# Antibody Fv mutations against a DUF465 domain-containing protein

The target is a bacterial DUF465 domain-containing protein.

Target sequence: MFHEYRDLITELKGKNARFDSLFEKHDELDHKIADAQAGRVHMSDLEIDAMKKEKLRIKDELGSLLAQYKAEKADK

Starting Fv, numbered sequentially along each chain: VH: QVQLVESGGGLIQPGGSLRLSCAVSGFTFSSYYMTWVRQAPGKGLEWVSVISRKGETNYADSVVGRFTISRDNSKNTLYLQMNSLRAEDTAVYYCASFRFDVDRGTLDYYWGQGTLVTVSS VL: DIQMTQSPSTLSASVGDRVTITCRASQSVIGGLAWYQQKPGKAPKLLIYDTSKLQSGVPSRFSGSGSGTEFTLTISSLQPDDFATYYCQQYNGYPPYTFGQGTKVDIK

Computed backbone of the complex, before any changes:
């Protein structure tokens, strides 16, 4: 996921607070969904679906930020 | 109640060293970026340095190689070690903290009150 | 490094005036521009983040706009509490998180 931005992600980690916060929230949701789907935590299907939607929203925001920062770097 | 309190400022001769501290309370210190911003008397704001939550550091060109930012998350304290001080380093030094709150979509941003560093013969 | 240039450096205005301050970047800035207010002897106060988002507790007469290399802070109807110095800062992307040189708003 986002393999085409690997170098840019490396540059942004630890340098961009928004990127770091979004990345951590995505990872948190990914683990919570996995735990719920494996039965380690009890959640309704509605709650799981809400977390999946939020995870997708965050992934879209990360992708948008990466595209914007790539365009910014090209703009000398 | 959020507080950032700088200390360690004072009068020092050129070539000397000082260590500034910023004691933090009222939020989870380890989740915030911490930064130093300085303001020379009668002048504008100048960004000095930043340290990420995981300890990655960056410096303004005017201070790189002379200043070292660090944090101690167990003591909720940010530091700035200033070596080889010059007259142009004379300023009020502010610590500031920030975090993007993903759940609220907002920027949490806080400033200290500043500590004066005077570098003079 | 991105250089931030504010204009004007100083302006004089009366209570009730509409005031506009411009910040120009040497390179494109996306999403990460902030505006600060500072009064003498006080720490800066964040007014606007992410170019146009109003910080909690800041009066709605303050607004921000812009994109790319040009950004504005507008005070729709200047109040006595608004006589201060204003700074822009870019913080999106990479360090350095550069400030503009400041704009002093004085009473006419």
């Amino acid at each position: 996921m986002f393999h085409e931005y690997r170098d840019l992600i490396t540059e942004l980690k630890g340098k961009n607070a928004r990127f770091d916060s979004l990345f951590e929230k995505h990872d948190e949701l990914d683990h919570k969904i996995a735990d719920a789907q494996a039965g380690r935590v009890h959640m309704s299907d509605l709650e799981i679906d809400a977390m999946k939607k939020e995870k997708l929203r965050i992934k879209d925001e990360l992708g948008s930020l990466l595209a914007q920062y790539k365009a910014e770097k090209a703009d000398k | 109640q959020v507080q950032l309190v700088e200390s360690g400022g004072g009068l020092i001769q050129p070539g000397g060293s000082l260590r500034l501290s910023c004691a933090v309370s009222g939020f989870t210190f380890s989740s915030y970026y911490m930064t130093w911003v300085r303001q020379a008397p009668g002048k504008g704001l100048e960004w000095v340095s930043v340290i990420s939550r995981k300890g990655e550091t960056n410096y303004a060109d005017s201070v790189v190689g002379r200043f070292t930012i660090s944090r101690d998350n167990s003591k909720n304290t940010l530091y700035l070690q200033m070596n080889s001080l010059r007259a142009e380093d004379t300023a009020v030094y502010y610590c500031a903290s920030f975090r993007f709150d993903v759940d609220r979509g907002t920027l949490d941003y806080y400033w200290g009150q500043g500590t004066l560093v005077t570098v003079s013969s | 490094d991105i250089q931030m240039t504010q204009s004007p450096s100083t302006l004089s205005a009366s209570v009730g005036d509409r005031v506009t301050i411009t910040c120009r970047a040497s390179q494109s800035v996306i999403g990460g521009l902030a505006w600060y207010q500072q009064k003498p002897g006080k720490a800066p106060k964040l007014l606007i983040y992410d170019t146009s988002k109003l910080q909690s507790g800041v009066p709605s007469r303050f607004s921000g706009s812009g994109s790319g290399t040009e950004f504005t802070l507008t005070i729709s109807s200047l109040q006595p509490d608004d006589f201060a110095t204003y700074y822009c800062q870019q913080y999106n992307g990479y360090p350095p998180y550069t400030f503009g040189q400041g704009t002093k708003v004085d009473i006419k």

All structures and binding effects here are model predictions, so experiments might show something different.

## Lysine in place of heavy-chain Tyr33, leucine in place of heavy-chain Asp103, asparagine in place of light-chain Asp50

Computed binding goes down from the starting baseline. Heavy-chain Tyr33 normally hydrogen-bonds to target Asp20 and the Gly14–Asn16 backbone, while heavy-chain Asp103 and light-chain Asp50 form salt bridges with target Lys25 and Arg18, respectively. The candidate cannot be placed reliably, perhaps because it loses both the ring and the complementary charges.

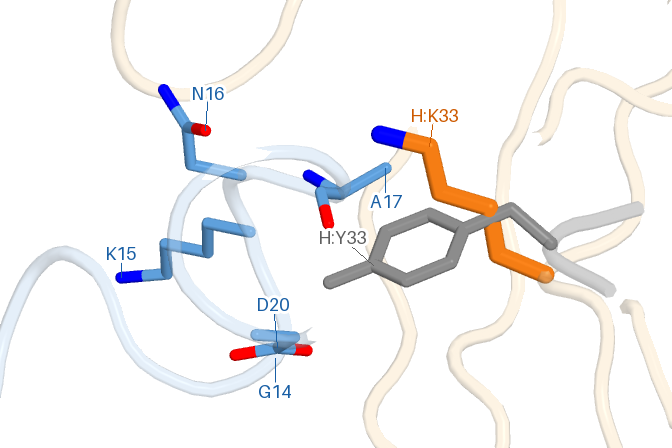
Lysine (orange) in place of heavy-chain Tyr33 (gray), overlaid on the baseline pose near target Gly14 and Asp20 (blue). These views use one predicted model apiece and draw its polar contacts as dashes; the text counts only contacts that most of the models share.

## Threonine in place of heavy-chain Val102

This mutation is predicted to destabilize the complex. The valine, in CDR-H3, nestles among target Ser21, Leu22, Lys25 and Ile58. Threonine is similar in size but yields no dependable pose, suggesting that a hydroxyl suits this largely nonpolar patch poorly.

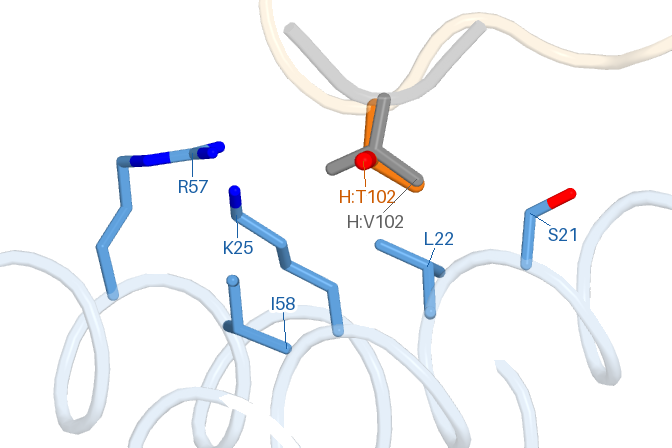
Threonine in place of heavy-chain Val102, near target Leu22, Lys25 and Ile58.

## Lysine in place of light-chain Asn92, serine in place of light-chain Tyr97

The calculation disfavors this candidate and leaves its pose uncertain. In CDR-L3, the asparagine only grazes target Asn16 and Tyr69, whereas the tyrosine hydrogen-bonds to the target Lys15 backbone. Serine is probably too short to make that bond.

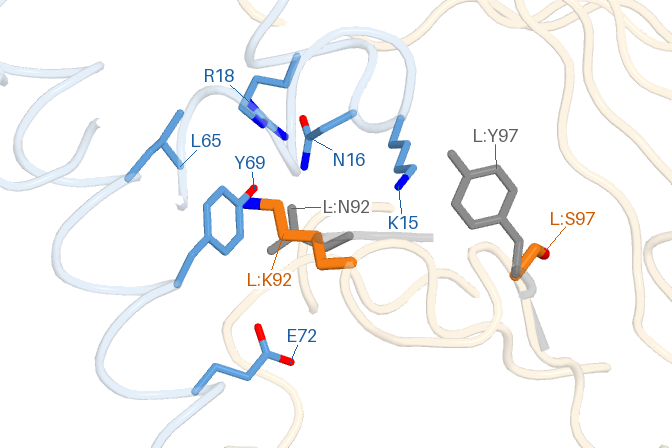
Lysine and serine in place of light-chain Asn92 and Tyr97, overlaid on the baseline pose near target Lys15 and Asn16.

## Glutamine in place of light-chain Tyr91

This mutation is expected to enhance affinity and joins the baseline. Neither side chain touches the target steadily, so the effect seems indirect. Light-chain Ile30 shifts from target Gln68 to Tyr69 and Lys73, and light-chain Ser28 gains a hydrogen bond to the target Asp75 backbone.

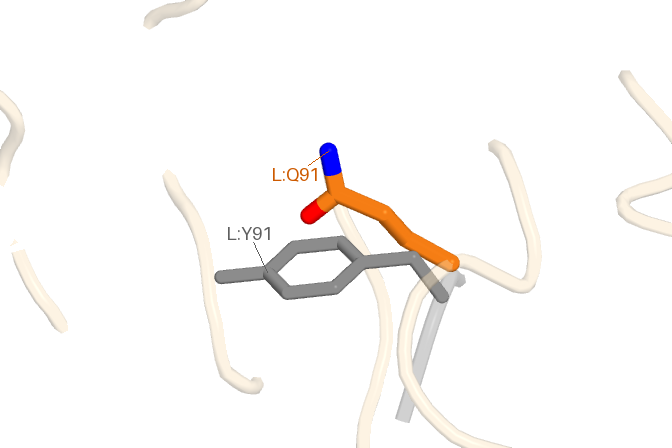
Glutamine in place of light-chain Tyr91, with no target residue near enough to show.

## Tryptophan in place of heavy-chain Phe100, tyrosine in place of heavy-chain Val102, phenylalanine in place of light-chain Tyr94

By the model, this candidate is less likely to bind. Tryptophan preserves contacts with target Arg18 and Ser21, while the new tyrosine trades Ser21 packing for a hydrogen bond to target Glu54. Lacking a hydroxyl, light-chain Phe94 loses the bond to target Glu11. CDR-L1 hydrogen bonds to target Glu72 and Asp75 also disappear, and these losses may outweigh the gain.

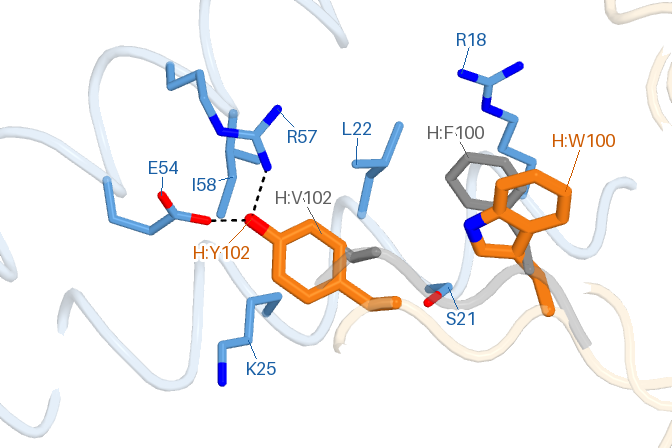
Tryptophan and tyrosine in place of heavy-chain Phe100 and Val102, near target Arg18, Ser21 and Glu54.

## Histidines in place of heavy-chain Arg53 and Asn58

Computed binding goes up, and both CDR-H2 mutations carry forward. Heavy-chain His53 replaces a salt bridge to target Glu24 with packing and a hydrogen bond. Heavy-chain His58 rests against target Lys15, which asparagine only brushed. Closer packing by these polar rings may help, as may a new hydrogen bond from light-chain Gln27 to target Lys76.

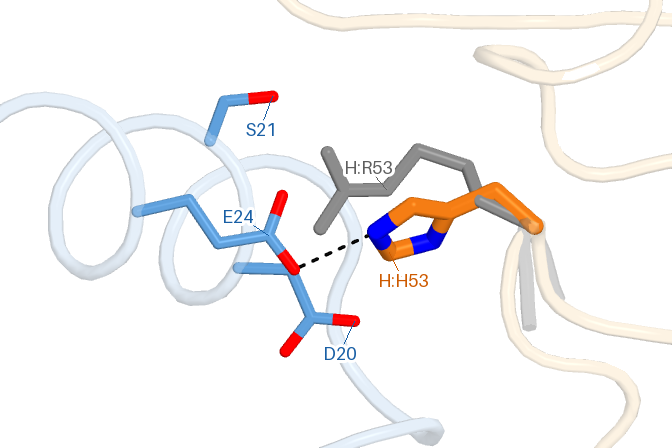
Histidine in place of heavy-chain Arg53, beside target Asp20 and Glu24.

## Aspartate in place of heavy-chain Glu56, lysine in place of light-chain Ile30

The pair is expected to reduce affinity. Aspartate keeps the contact with target Gly14. Lysine reaches target Gln68 and forms a salt bridge with Asp75, but abandons isoleucine's packing against target Tyr69, Glu72, Lys73 and Lys76. The new charge pair apparently does not compensate.

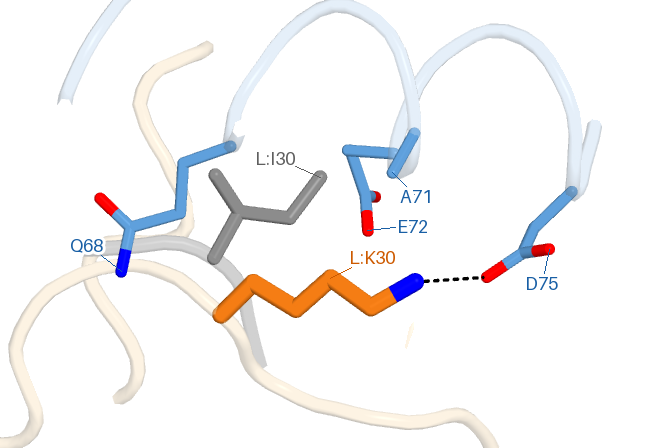
Lysine in place of light-chain Ile30, near target Gln68 and Asp75, with the baseline overlaid on the new pose.

## Tyrosine in place of heavy-chain Val102, serine in place of light-chain Ile30

Computed binding falls sharply. Tyrosine again reaches target Glu54 and leaves Ser21. Serine hydrogen-bonds to target Glu72 but gives up Tyr69, Lys73 and Lys76, and neighboring CDR-L1 hydrogen bonds vanish. Its small side chain may cover too little of this helix.

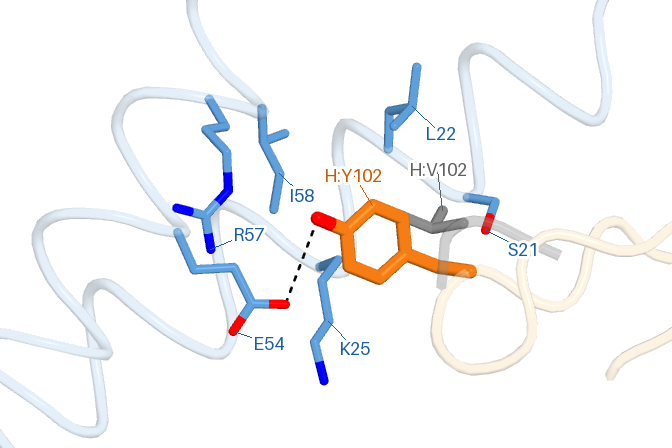
Tyrosine in place of heavy-chain Val102, near target Leu22, Glu54 and Ile58.

## Glutamine in place of heavy-chain Glu56, aspartate in place of heavy-chain Phe100, leucine in place of light-chain Asp50

These mutations are predicted to destabilize the complex. Glutamine still touches target Gly14. The salt bridge to target Arg18 passes from the light chain to the new aspartate, while phenylalanine's packing against target Ser21 is lost and heavy-chain Val102 leaves target Ile58. Relocating the charge thus seems to cost useful packing.

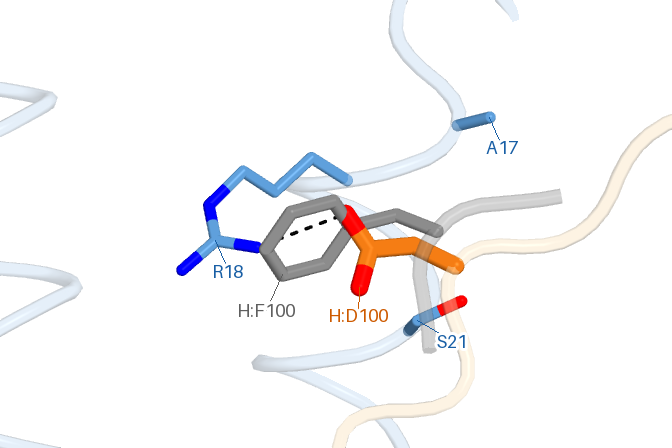
Aspartate in place of heavy-chain Phe100, beside target Arg18 and Ser21.

## Valine in place of heavy-chain His53, asparagine in place of light-chain Ile30, histidine in place of light-chain Tyr94

The model finds this candidate much less likely to bind and offers no trustworthy pose. Valine cannot reproduce the side-chain hydrogen bond to target Glu24. The more polar light-chain replacements may also weaken the packing that isoleucine supplies around target Tyr69 and tyrosine around target Leu12.

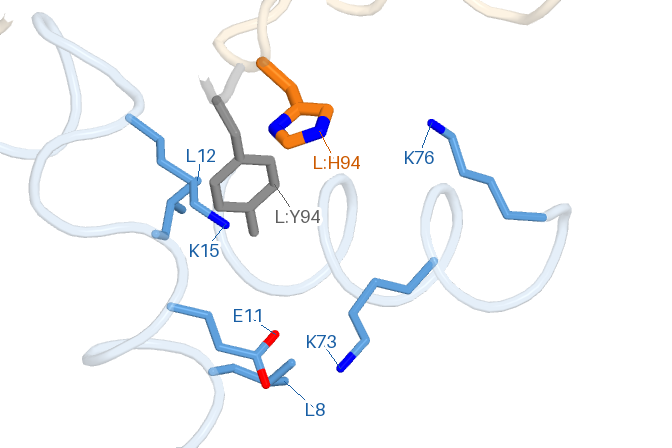
Histidine in place of light-chain Tyr94, near target Glu11, Leu12 and Lys15.

## Arginine in place of heavy-chain Ser52, tyrosine in place of heavy-chain Glu56, leucine in place of light-chain Tyr97

This combination is strongly disfavored by the calculation, and its placement is unresolved. The serine and glutamate lie against target Gly14, where bulkier residues could crowd the loop. Leucine also lacks a hydroxyl to maintain the bond to the target Lys15 backbone.

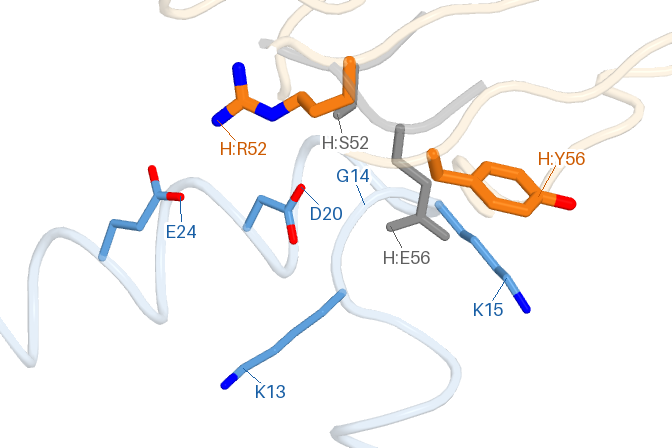
Arginine and tyrosine in place of heavy-chain Ser52 and Glu56, overlaid on the baseline pose near target Gly14.

## Arginine in place of light-chain Ile30, tyrosine in place of light-chain Lys53

Affinity is expected to drop. Tyrosine removes a positive charge near target Arg18 but makes no lasting contact. Arginine keeps target Tyr69 and Glu72 while losing Lys73 and Lys76, possibly through repulsion. Light-chain backbone hydrogen bonds to target Asn16 and Glu72 also go.

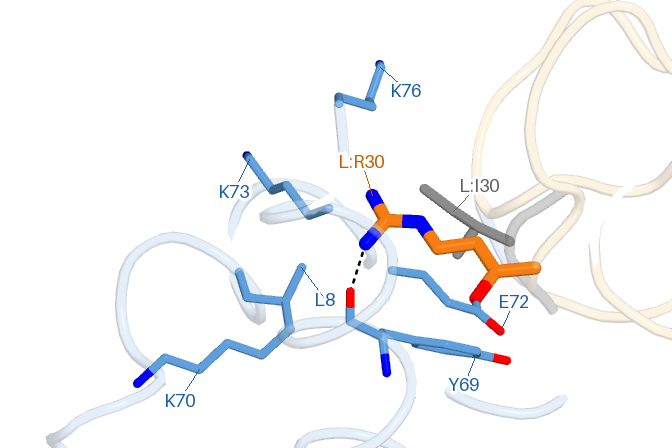
Arginine in place of light-chain Ile30, near target Tyr69, Glu72 and Lys73.

## Tyrosine in place of heavy-chain Phe98, tyrosine in place of light-chain Ile30, valine in place of light-chain Tyr94

Computed binding rises substantially, making this the baseline. Heavy-chain Tyr98 retains the contact with target Ala17. Light-chain Tyr30 spreads across target Gln68, Ala71 and Glu72 and hydrogen-bonds to Asp75, while light-chain Val94 exchanges target Glu11 and Leu12 for Tyr69. CDR-L3 also gains contacts with target Glu72. A better fit along this helix plausibly outweighs the loss of the salt bridge to target Arg18, though no mutation is isolated.

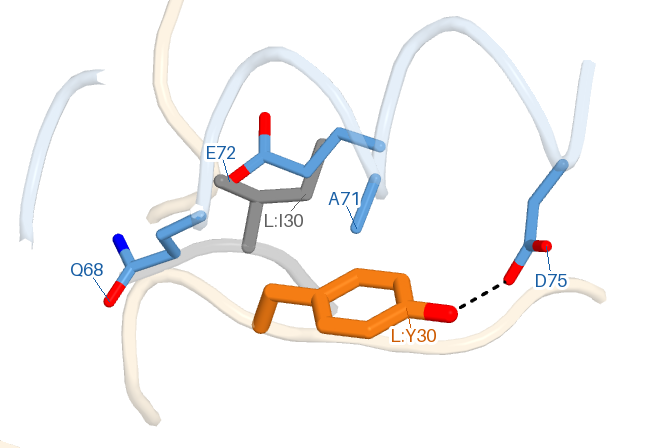
Tyrosine in place of light-chain Ile30, near target Gln68, Glu72 and Asp75, with the baseline overlaid on the new pose.

## Histidine in place of heavy-chain Ser52, glutamine in place of heavy-chain Tyr98, asparagine in place of heavy-chain Asp103

The complex is predicted to be greatly destabilized. Histidine adds a hydrogen bond to target Asp20, but heavy-chain Tyr33 and His53 lose their packing there. Glutamine scarcely reaches target Ala17, and neutral asparagine forfeits the salt bridge to target Lys25. Together the mutations appear to loosen the heavy chain's fit.

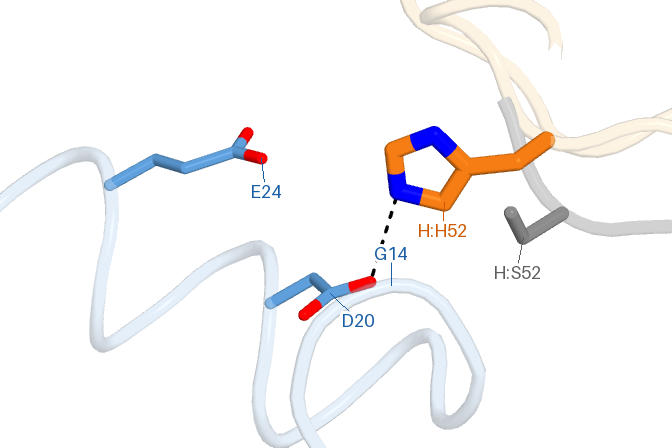
Histidine in place of heavy-chain Ser52, near target Gly14 and Asp20.

## Tryptophan in place of heavy-chain Phe100, histidine in place of light-chain Gly32, alanine in place of light-chain Thr51

The calculation favors this candidate, which becomes the baseline. Tryptophan keeps target Arg18 and Ser21 but loses Leu22. Histidine hydrogen-bonds to target Gln68 where glycine made no steady contact, and alanine, like threonine, stays off the target. Light-chain Asp50 regains its salt bridge and light-chain Asn92 bonds to target Glu72. These polar gains may offset light-chain Tyr30 losing its bond to target Asp75.

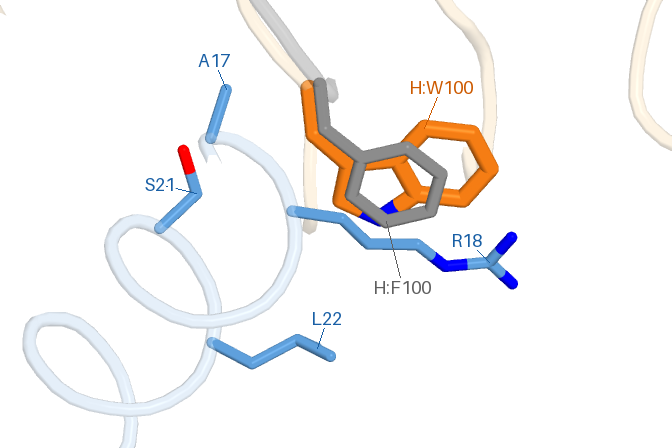
Tryptophan in place of heavy-chain Phe100, beside target Arg18 and Ser21.

## Asparagine in place of heavy-chain Tyr33, glutamine in place of heavy-chain Trp100, asparagine in place of heavy-chain Val102

A large reduction in affinity is expected. The baseline residues cover the target's Gly14–Asn16 loop and the following helix. With polar amides instead, the Fv adopts a different pose, putting these positions near target Leu46, Lys52 and Lys53. Aromatic and nonpolar packing probably anchors the original site.

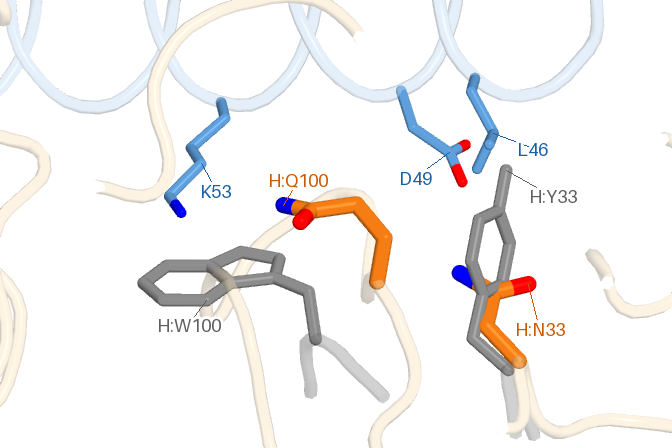
Asparagine and glutamine in place of heavy-chain Tyr33 and Trp100, near target Leu46 and Lys53, with the baseline overlaid on the new pose.

## Glutamate in place of heavy-chain Trp100, aspartate in place of heavy-chain Val102, tyrosine in place of light-chain Val94

Binding is far less likely by the model, and no reliable pose emerges. The acids replace residues packed against target Arg18, Ser21, Leu22 and Ile58, and burying them may cost more than nearby positive charges repay. The effect of restoring tyrosine, where valine touches target Lys15 and Tyr69, cannot be separated.

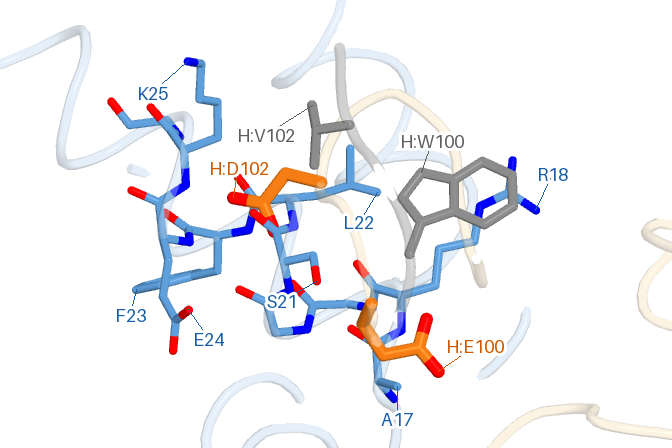
Glutamate and aspartate in place of heavy-chain Trp100 and Val102, overlaid on the baseline pose near target Arg18, Leu22 and Lys25.

## The retained mutations and what the predictions favor

The best design carries heavy-chain His53, His58, Tyr98 and Trp100 with light-chain Tyr30, His32, Ala51, Gln91 and Val94. Its interface is confidently modelled, and its computed binding is far above that of the start.

Final sequence: VH: QVQLVESGGGLIQPGGSLRLSCAVSGFTFSSYYMTWVRQAPGKGLEWVSVISHKGETHYADSVVGRFTISRDNSKNTLYLQMNSLRAEDTAVYYCASYRWDVDRGTLDYYWGQGTLVTVSS VL: DIQMTQSPSTLSASVGDRVTITCRASQSVYGHLAWYQQKPGKAPKLLIYDASKLQSGVPSRFSGSGSGTEFTLTISSLQPDDFATYYCQQQNGVPPYTFGQGTKVDIK

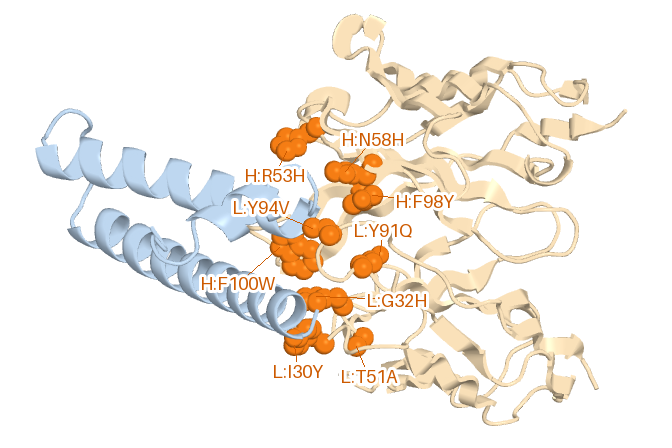
The final complex, with the target pale blue, the binder pale orange and mutated side chains as orange spheres.

The predictions favor an aromatic ring at heavy-chain position 100 against target Arg18 and Ser21, another at heavy-chain 98 against target Ala17, and compact, nonpolar valine at heavy-chain 102 by target Leu22 and Ile58. Heavy-chain Tyr33 and light-chain Tyr97 hydrogen-bond to the target's loop backbone, with the CDR-H2 histidines packing nearby. Acids at heavy-chain 103 and light-chain 50 complement target Lys25 and Arg18. Along the target's Gln68–Glu72 stretch, the preferred combination is light-chain Tyr30, His32 and Val94.

The calculations argue against acids or amides at heavy-chain 100 and 102, bulk at heavy-chain 52, basic or small polar residues at light-chain 30, and new polar bonds made at the expense of packing. Most of these preferences are inferred from combined mutations; only those for heavy-chain Val102 over threonine and light-chain Gln91 over tyrosine are isolated.